# A minibinder against a DnaA C-terminal domain

A phenylalanine near the end of a helix gave this site its most distinctive feature, an aromatic ring with several binder side chains gathered around it. It belonged to our target, the chromosomal replication initiator DnaA C-terminal domain-containing protein from Kordia algicida. Structures and outcomes alike were computed, with binding judged from predicted interfaces and never measured.

Target sequence: MKSKEFNYRDLQDHIEVMIGKFGLQNSVKFLGRLIDNTQVGSDKDARAKKIVELTIAKSIEVFNLEKDKFYQSDLTEYKDARMSCYYIIHKYTQISYGRISEIFQQKKRSVWYFQSKCEEMISIAKFYPKFMSLHTIVENYIINHISNLNS

Starting binder: MVTAEELRRALRLKVLDKAYEEYGDEVDEEDIEDFVEEVMKRVTDDFLKRLVRDVESNEDGLSLDEFIERVIKDLGVEEEMERMLRAARRLR

The predicted pose of the binder on its target:
């Protein structure tokens, strides 16, 4: 059955089987090792660049910001929008904090801090409902883009 | 419904965020982490139990963010940050 295209439900079914066979902890470890050790052809850099571009554009739109001020403003909404980008870009492209800091014209220390802050805010999302609603819209947009790359 | 652990994490993050916003370029990351740990020593289990009850009663109608900000003020975080900055300047 080599011609069938897999969908998201097929992935979920495979994960459930994996958890049933190996338990949750081992399944997460196996998936992590597979992701770390798998190379996808030369289009990886182009895909990562596109994700970066789309994430930035969508964050500016969703957070309702002025494009010209996006990289320089110290206002909370601008910092939140950039923070959302750091988390999403790192998660979906594995681009290093050093590379992200260069893209955003920010100190590496600042990018690391804000990405860590984003992770914590997500873990206690009920304390940050406004940020989480905007962040989720941006992330879902990127997830949808990535899902379409496989079709 | 807010748990004591969620409230502790929200408080810690707010203290850390204020330190980075106010002094992030002027002091080392280790100094900021030490400061946060000193402030969080004041956040005991008994303190958190009282805070959970206050959040659940919510007599003043505060959002969780507004509640956390008031607690941070009551903990004396700004006074402690000034002490941290003064100490860092003397070493420089």
């Amino acid at each position: 059955m080599k011609s069938k295209e897999f969908n998201y439900r097929d992935l979920q079914d495979h994960i459930e089987v994996m958890i049933g066979k190996f338990g949750l902890q081992n399944s997460v470890k196996f998936l992590g090792r597979l992701i770390d050790n798998t190379q996808v052809g030369s289009d990886k850099d182009a895909r990562a660049k596109k994700i970066v571009e789309l994430t930035i554009a969508k964050s500016i739109e969703v957070f309702n910001l002025e494009k010209d001020k996006f990289y320089q403003s110290d206002l909370t909404e601008y910092k939140d929008a950039r923070m959302s980008c750091y988390y999403i870009i790192h998660k979906y492209t594995q681009i290093s904090y050093g590379r992200i800091s260069e893209i955003f014209q920010q100190k590496k220390r600042s990018v690391w801090y804000f990405q860590s802050k984003c992770e914590e805010m997500i873990s206690i999302a009920k304390f940050y409902p406004k940020f989480m609603s905007l962040h989720t819209i941006v992330e879902n947009y990127i997830i949808n883009h990535i899902s379409n790359l496989n079709s | 419904m807010v748990t004591a652990e969620e409230l502790r994490r929200a408080l810690r993050l707010k203290v850390l965020d204020k330190a980075y916003e106010e002094y992030g370029d002027e002091v080392d990351e280790e100094d900021i982490e030490d400061f946060v740990e000193e402030v969080m020593k004041r956040v005991t289990d008994d303190f958190l139990k009282r805070l959970v009850r206050d959040v659940e009663s919510n007599e003043d109608g505060l959002s969780l963010d507004e509640f956390i900000e008031r607690v941070i003020k009551d903990l004396g975080v700004e006074e402690e940050m000034e002490r941290m900055l003064r100490a860092a300047r003397r070493l420089r």

That phenylalanine was the target's Phe127, and the binder's first helix ran from there toward the target's Tyr113. All mutations were in the 92-residue binder, so any residue numbered above 92 is the target's. Each step was built on the current lead and compared with it.

## p.Leu13Phe + p.Asp17Met

We begin in helix 1. Leu13 rested against Glu120 and Tyr128, while Asp17 hydrogen-bonded to Tyr113 and formed a salt bridge with Lys117.

Computed binding went down sharply, and the model could no longer place the binder reliably. Methionine could not replace the carboxylate's polar bonds, and phenylalanine may have been too bulky, but either mutation could have been responsible.

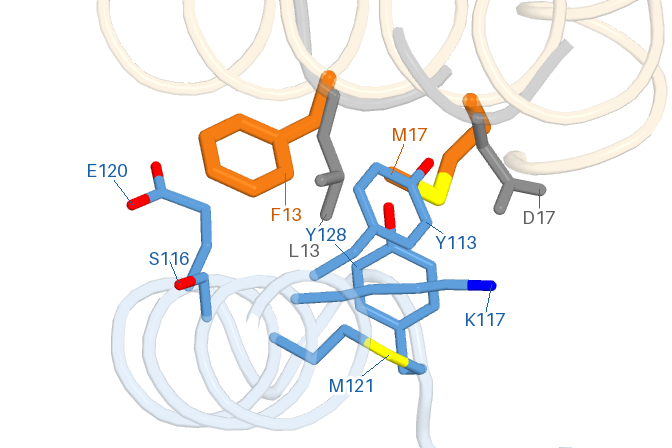
Close-up of p.Leu13Phe + p.Asp17Met, with old side chains gray, new ones orange, and target residues, including Tyr113, Lys117, Glu120 and Tyr128, blue. The close-ups each come from a single predicted structure, whose polar contacts are dashed; a bond that most other predictions lack is treated as absent in the text.

## p.Phe67Gln + p.Glu80Ser

Phe67 in helix 4 and Glu80 in helix 5 had no lasting contact with the target.

This pair ranked better and became the current lead. Neither new residue engaged the target, so the contacts left the gain unexplained.

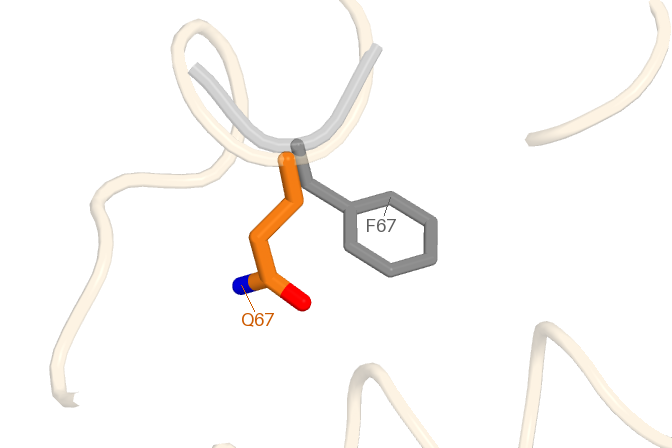
The p.Phe67Gln site, with no target residue near enough to draw.

## p.Tyr23Phe + p.Glu33Ala

Tyr23 in helix 1 and Glu33 in helix 2 also lacked steady partners on the target.

The design was more likely to bind, by the model, and both mutations were carried forward. Phe23 stayed off the interface, while Ala33 grazed Trp112. Leu16 gained packing against Trp112 and Ser116, and Arg9 against Ser123, although two Phe127 contacts and the Glu29 salt bridge to Arg109 disappeared. A small, uncharged side chain may have let the indole settle closer.

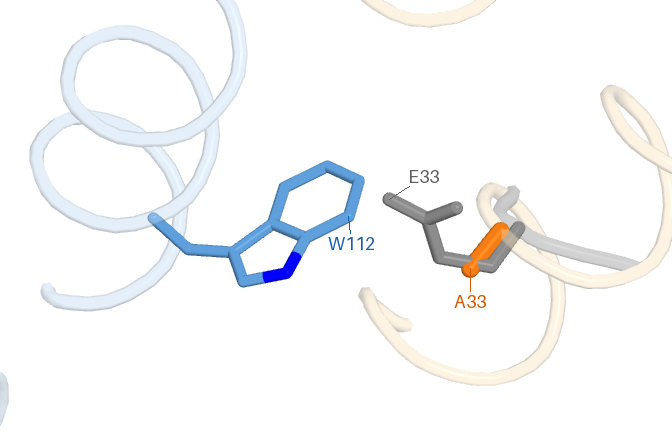
The p.Glu33Ala site beside the target's Trp112, with the old binder overlaid on the new pose.

## p.Gly24Glu + p.Leu64Pro

Gly24, in the loop after helix 1, made a backbone hydrogen bond to Arg109. Leu64, in helix 4, leaned on Phe127.

The result ranked far worse. Pro64 still met Phe127, but Glu24 only brushed Arg109, without the hydrogen bond, and Leu16 lost Trp112 and Ser116. Glutamate may have disturbed the loop, or proline may have strained its helix.

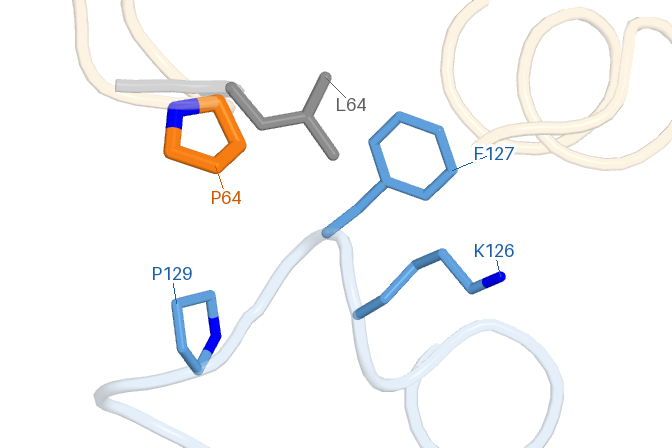
The p.Leu64Pro site near the target's Lys126, Phe127 and Pro129, with the old binder superposed on the new pose.

## p.Tyr20Ala + p.Leu64Tyr

Tyr20, in helix 1, lay against Arg109, Ser110 and Tyr113, while Leu64 touched Phe127.

Together the mutations were computed to be strongly unfavorable. Tyr64 reached both Lys126 and Phe127, but Ala20 held no steady contact, and Leu16 again left Trp112 and Ser116. Removing a broad aromatic surface was the likelier cause, though it was not tested alone.

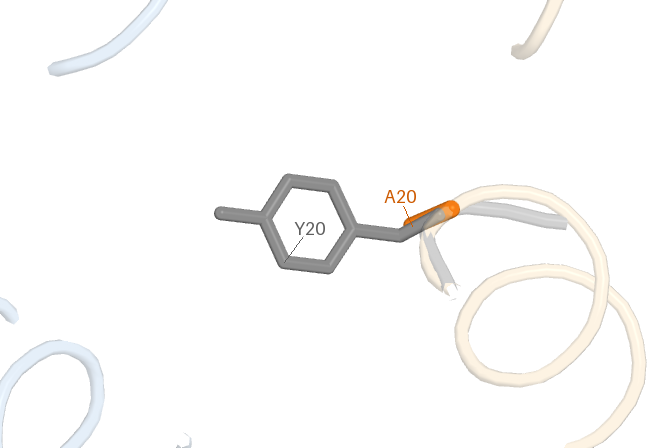
The p.Tyr20Ala site, with the old binder laid over the new pose and no target residue within drawing range.

## p.Glu6Asn + p.Ala33Glu

Glu6, early in helix 1, packed against Ile124, Lys126 and Phe127 and formed a salt bridge with that lysine. Ala33 lightly touched Trp112.

By the model, binding became much less likely. The shorter, neutral Asn6 kept Ile124 and Phe127 but lost Lys126, as did the backbone of Met1. With glutamate back at 33, both that position and Leu16 lost Trp112. Both ends of the interface may therefore have suffered.

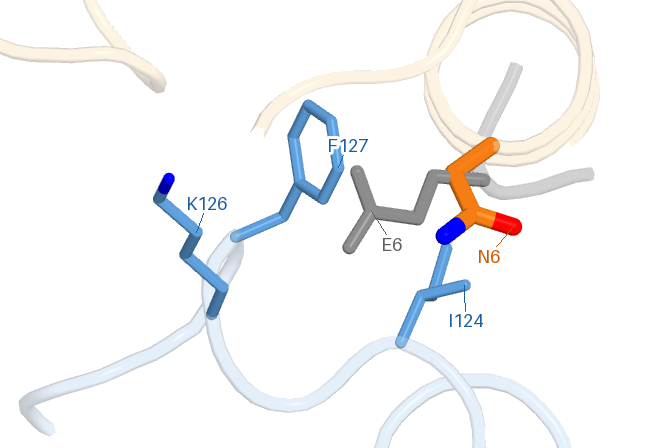
The p.Glu6Asn site with the target's Ile124, Lys126 and Phe127.

## p.Arg12Lys + p.Phe23Ala

Now take two more helix 1 residues. Arg12 packed against Glu120 and paired with its charge, whereas Phe23 had no steady target partner.

The ranking barely moved, so the current lead stayed. Lys12 preserved the packing and the salt bridge, suggesting that either positive side chain would serve. Ala23 remained off the interface, where a ring seemed dispensable.

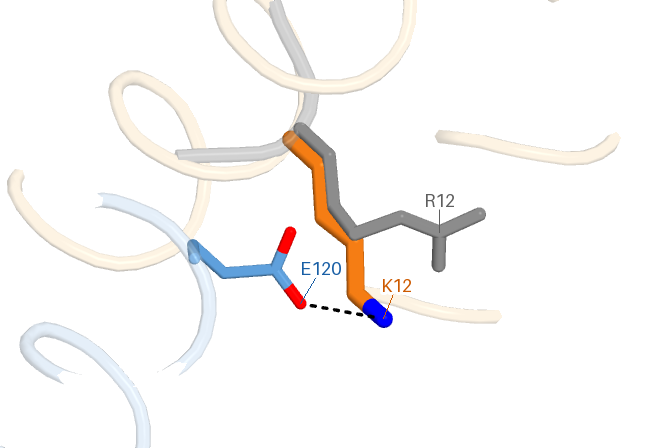
The p.Arg12Lys site beside the target's Glu120.

## p.Ala10Met + p.Val71Ala

Ala10, in helix 1, sat against Phe127. Val71, in helix 4, made no regular target contact.

Computed binding went up, and this design became the current lead. Met10 packed against Phe127, Leu64 largely withdrew from that ring, and Ala71 stayed clear of the target. Flexible, nonpolar methionine plausibly covered the ring better, although the smaller residue at 71 may also have contributed.

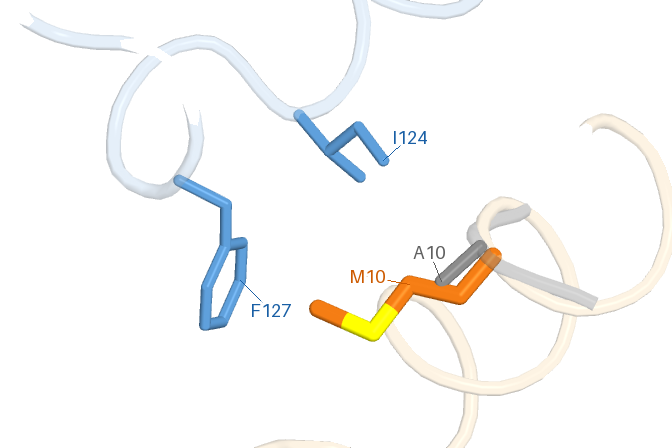
The p.Ala10Met site with the target's Ile124 and Phe127.

## p.Met1Gly + p.Asp34Glu

Met1 hydrogen-bonded to Lys126 through its backbone, and Asp34, in helix 2, had no stable target contact.

The pair was computed to be neutral and was set aside. Gly1 made the same bond, which needed no side chain, and Glu34 found no partner.

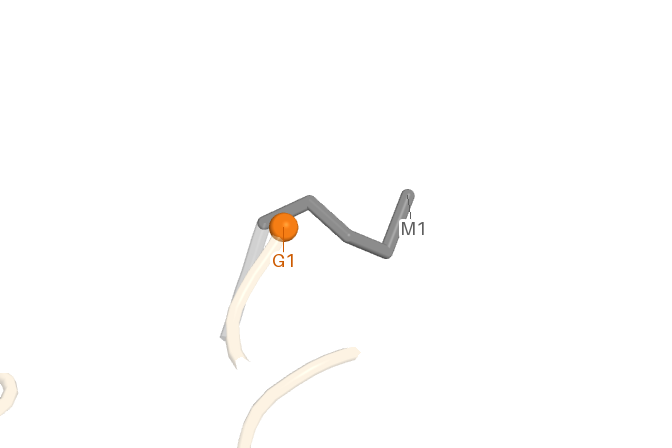
The p.Met1Gly site, with no target residue close enough to show.

## p.Lys41Glu + p.Arg86Glu

Neither Lys41 in helix 2 nor Arg86 in helix 5 engaged the target.

Reversing both charges left computed binding about the same. The glutamates made no lasting contact either, and were probably too remote from the site's basic residues to matter.

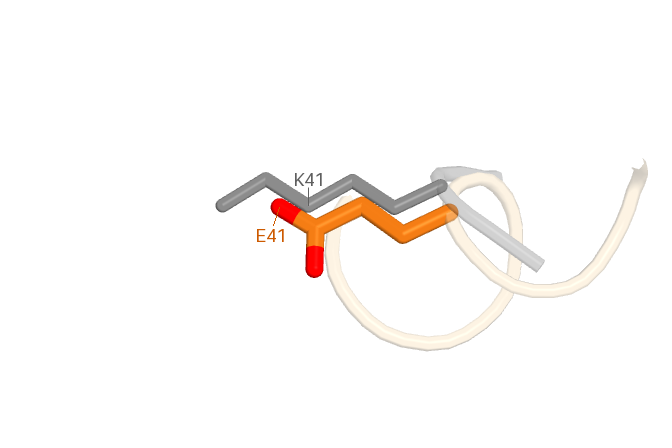
The p.Lys41Glu site, with no target residue in drawing range.

## p.Leu11Ile + p.Asp60Glu

Leu11 belonged to helix 1 but had no steady hold on the target, and neither did the loop residue Asp60.

This variant ranked level with the current lead. Both replacements kept similar chemistry and stayed off the interface, which probably explained the tolerance.

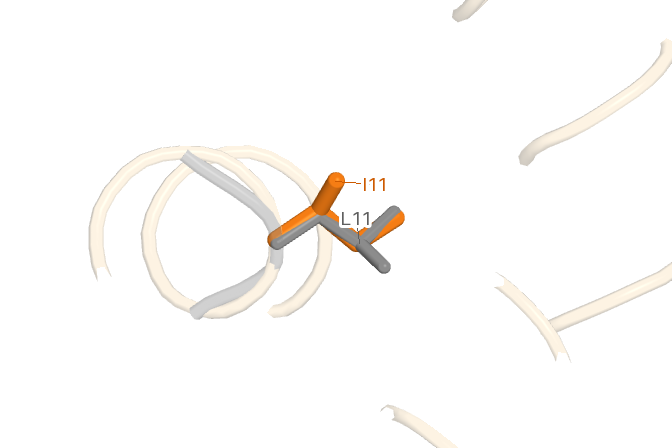
The p.Leu11Ile site, with no target residue near enough to appear.

## p.Asp74Glu + p.Arg86Glu

Asp74 in helix 4, like Arg86, lay outside the interface.

The model found binding about as likely as before. Neither glutamate picked up a target partner, again suggesting latitude in these later helices.

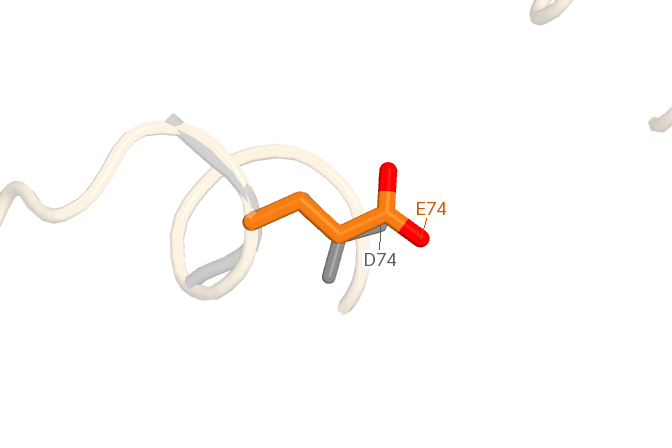
The p.Asp74Glu site, with no target residue close enough to include.

## p.Gly24Ala + p.Glu29Ser

Back at the loop, Gly24 bonded to Arg109 through its backbone, while Glu29 in helix 2 packed against Arg109 and Trp112.

Computed binding held roughly steady, and the current lead remained. Ala24 kept the hydrogen bond, so glycine was apparently not essential. Ser29 retained only Trp112, while Asp17 gained a salt bridge to Lys117, perhaps offsetting the loss.

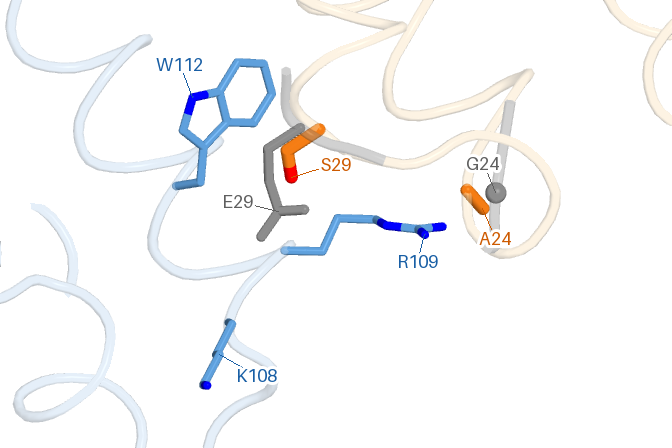
The p.Gly24Ala + p.Glu29Ser sites with the target's Lys108, Arg109 and Trp112.

## p.Leu16Tyr + p.Ile32Val

Leu16, in helix 1, nestled against Trp112, Tyr113 and Ser116. Ile32 met Trp112 from helix 2.

This combination ranked far worse. Of those three partners Tyr16 kept only Tyr113, Val32 lost the tryptophan, and Arg12 parted from Glu120. The larger ring may have displaced helix 1 while the shorter valine fell out of reach.

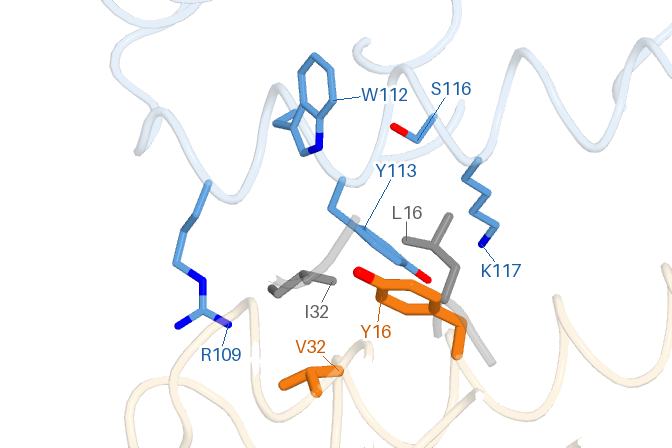
The p.Leu16Tyr + p.Ile32Val sites with the target's Arg109, Trp112, Tyr113, Ser116 and Lys117.

## p.Arg12Lys + p.Leu64Phe

Arg12 held its salt bridge to Glu120, and Leu64 by now only skimmed Phe127.

The ranking was essentially unchanged. Lysine again kept the bridge, while Phe64 made no steady target contact. With Met10 against Phe127, position 64 seemed to matter little.

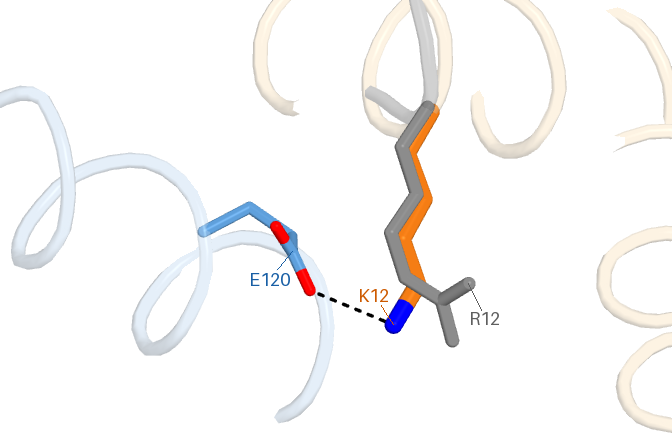
The p.Arg12Lys site and the target's Glu120.

## What this target wanted

The best design carried p.Ala10Met + p.Tyr23Phe + p.Val71Ala + p.Glu33Ala + p.Phe67Gln + p.Glu80Ser. It ranked far better than the start, with a confidently predicted interface.

Final binder: MVTAEELRRMLRLKVLDKAYEEFGDEVDEEDIADFVEEVMKRVTDDFLKRLVRDVESNEDGLSLDEQIERAIKDLGVEESMERMLRAARRLR

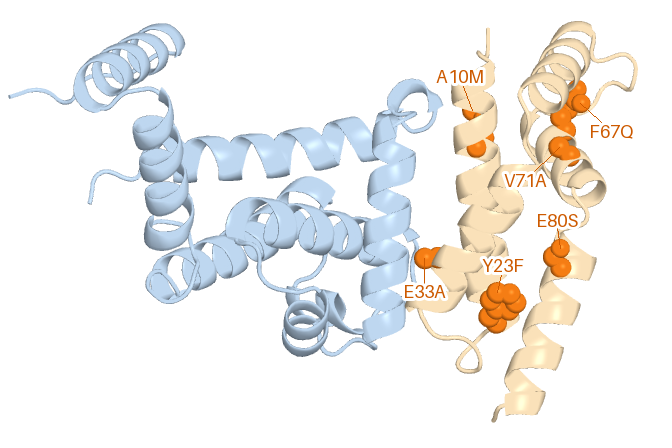
The final complex, with the target pale blue, the binder pale orange, and side chains differing from the start as orange spheres.

Because mutations came in pairs, individual roles remained inferences. The predictions favored nonpolar cover for the target's aromatic residues: Val2 and Met10 at Phe127, Leu13 at Tyr128, Tyr20 at Tyr113, and Leu16, Ile32 and a small Ala33 at Trp112.

Around that packing, they favored complementary polar groups: acidic Glu6 for Lys126, Asp25 for Lys107, Asp17 for the Tyr113 hydroxyl, and Arg9 plus arginine or lysine at 12 for Glu120. Glycine or alanine at 24 preserved the backbone bond to Arg109.

The changes to avoid, by these predictions, were those found in the steeply falling pairs: aromatic bulk at 13 or 16, trimming 20 or 32, removing the acid at 6 or 17, glutamate at 24 or 33, and proline or possibly tyrosine at 64.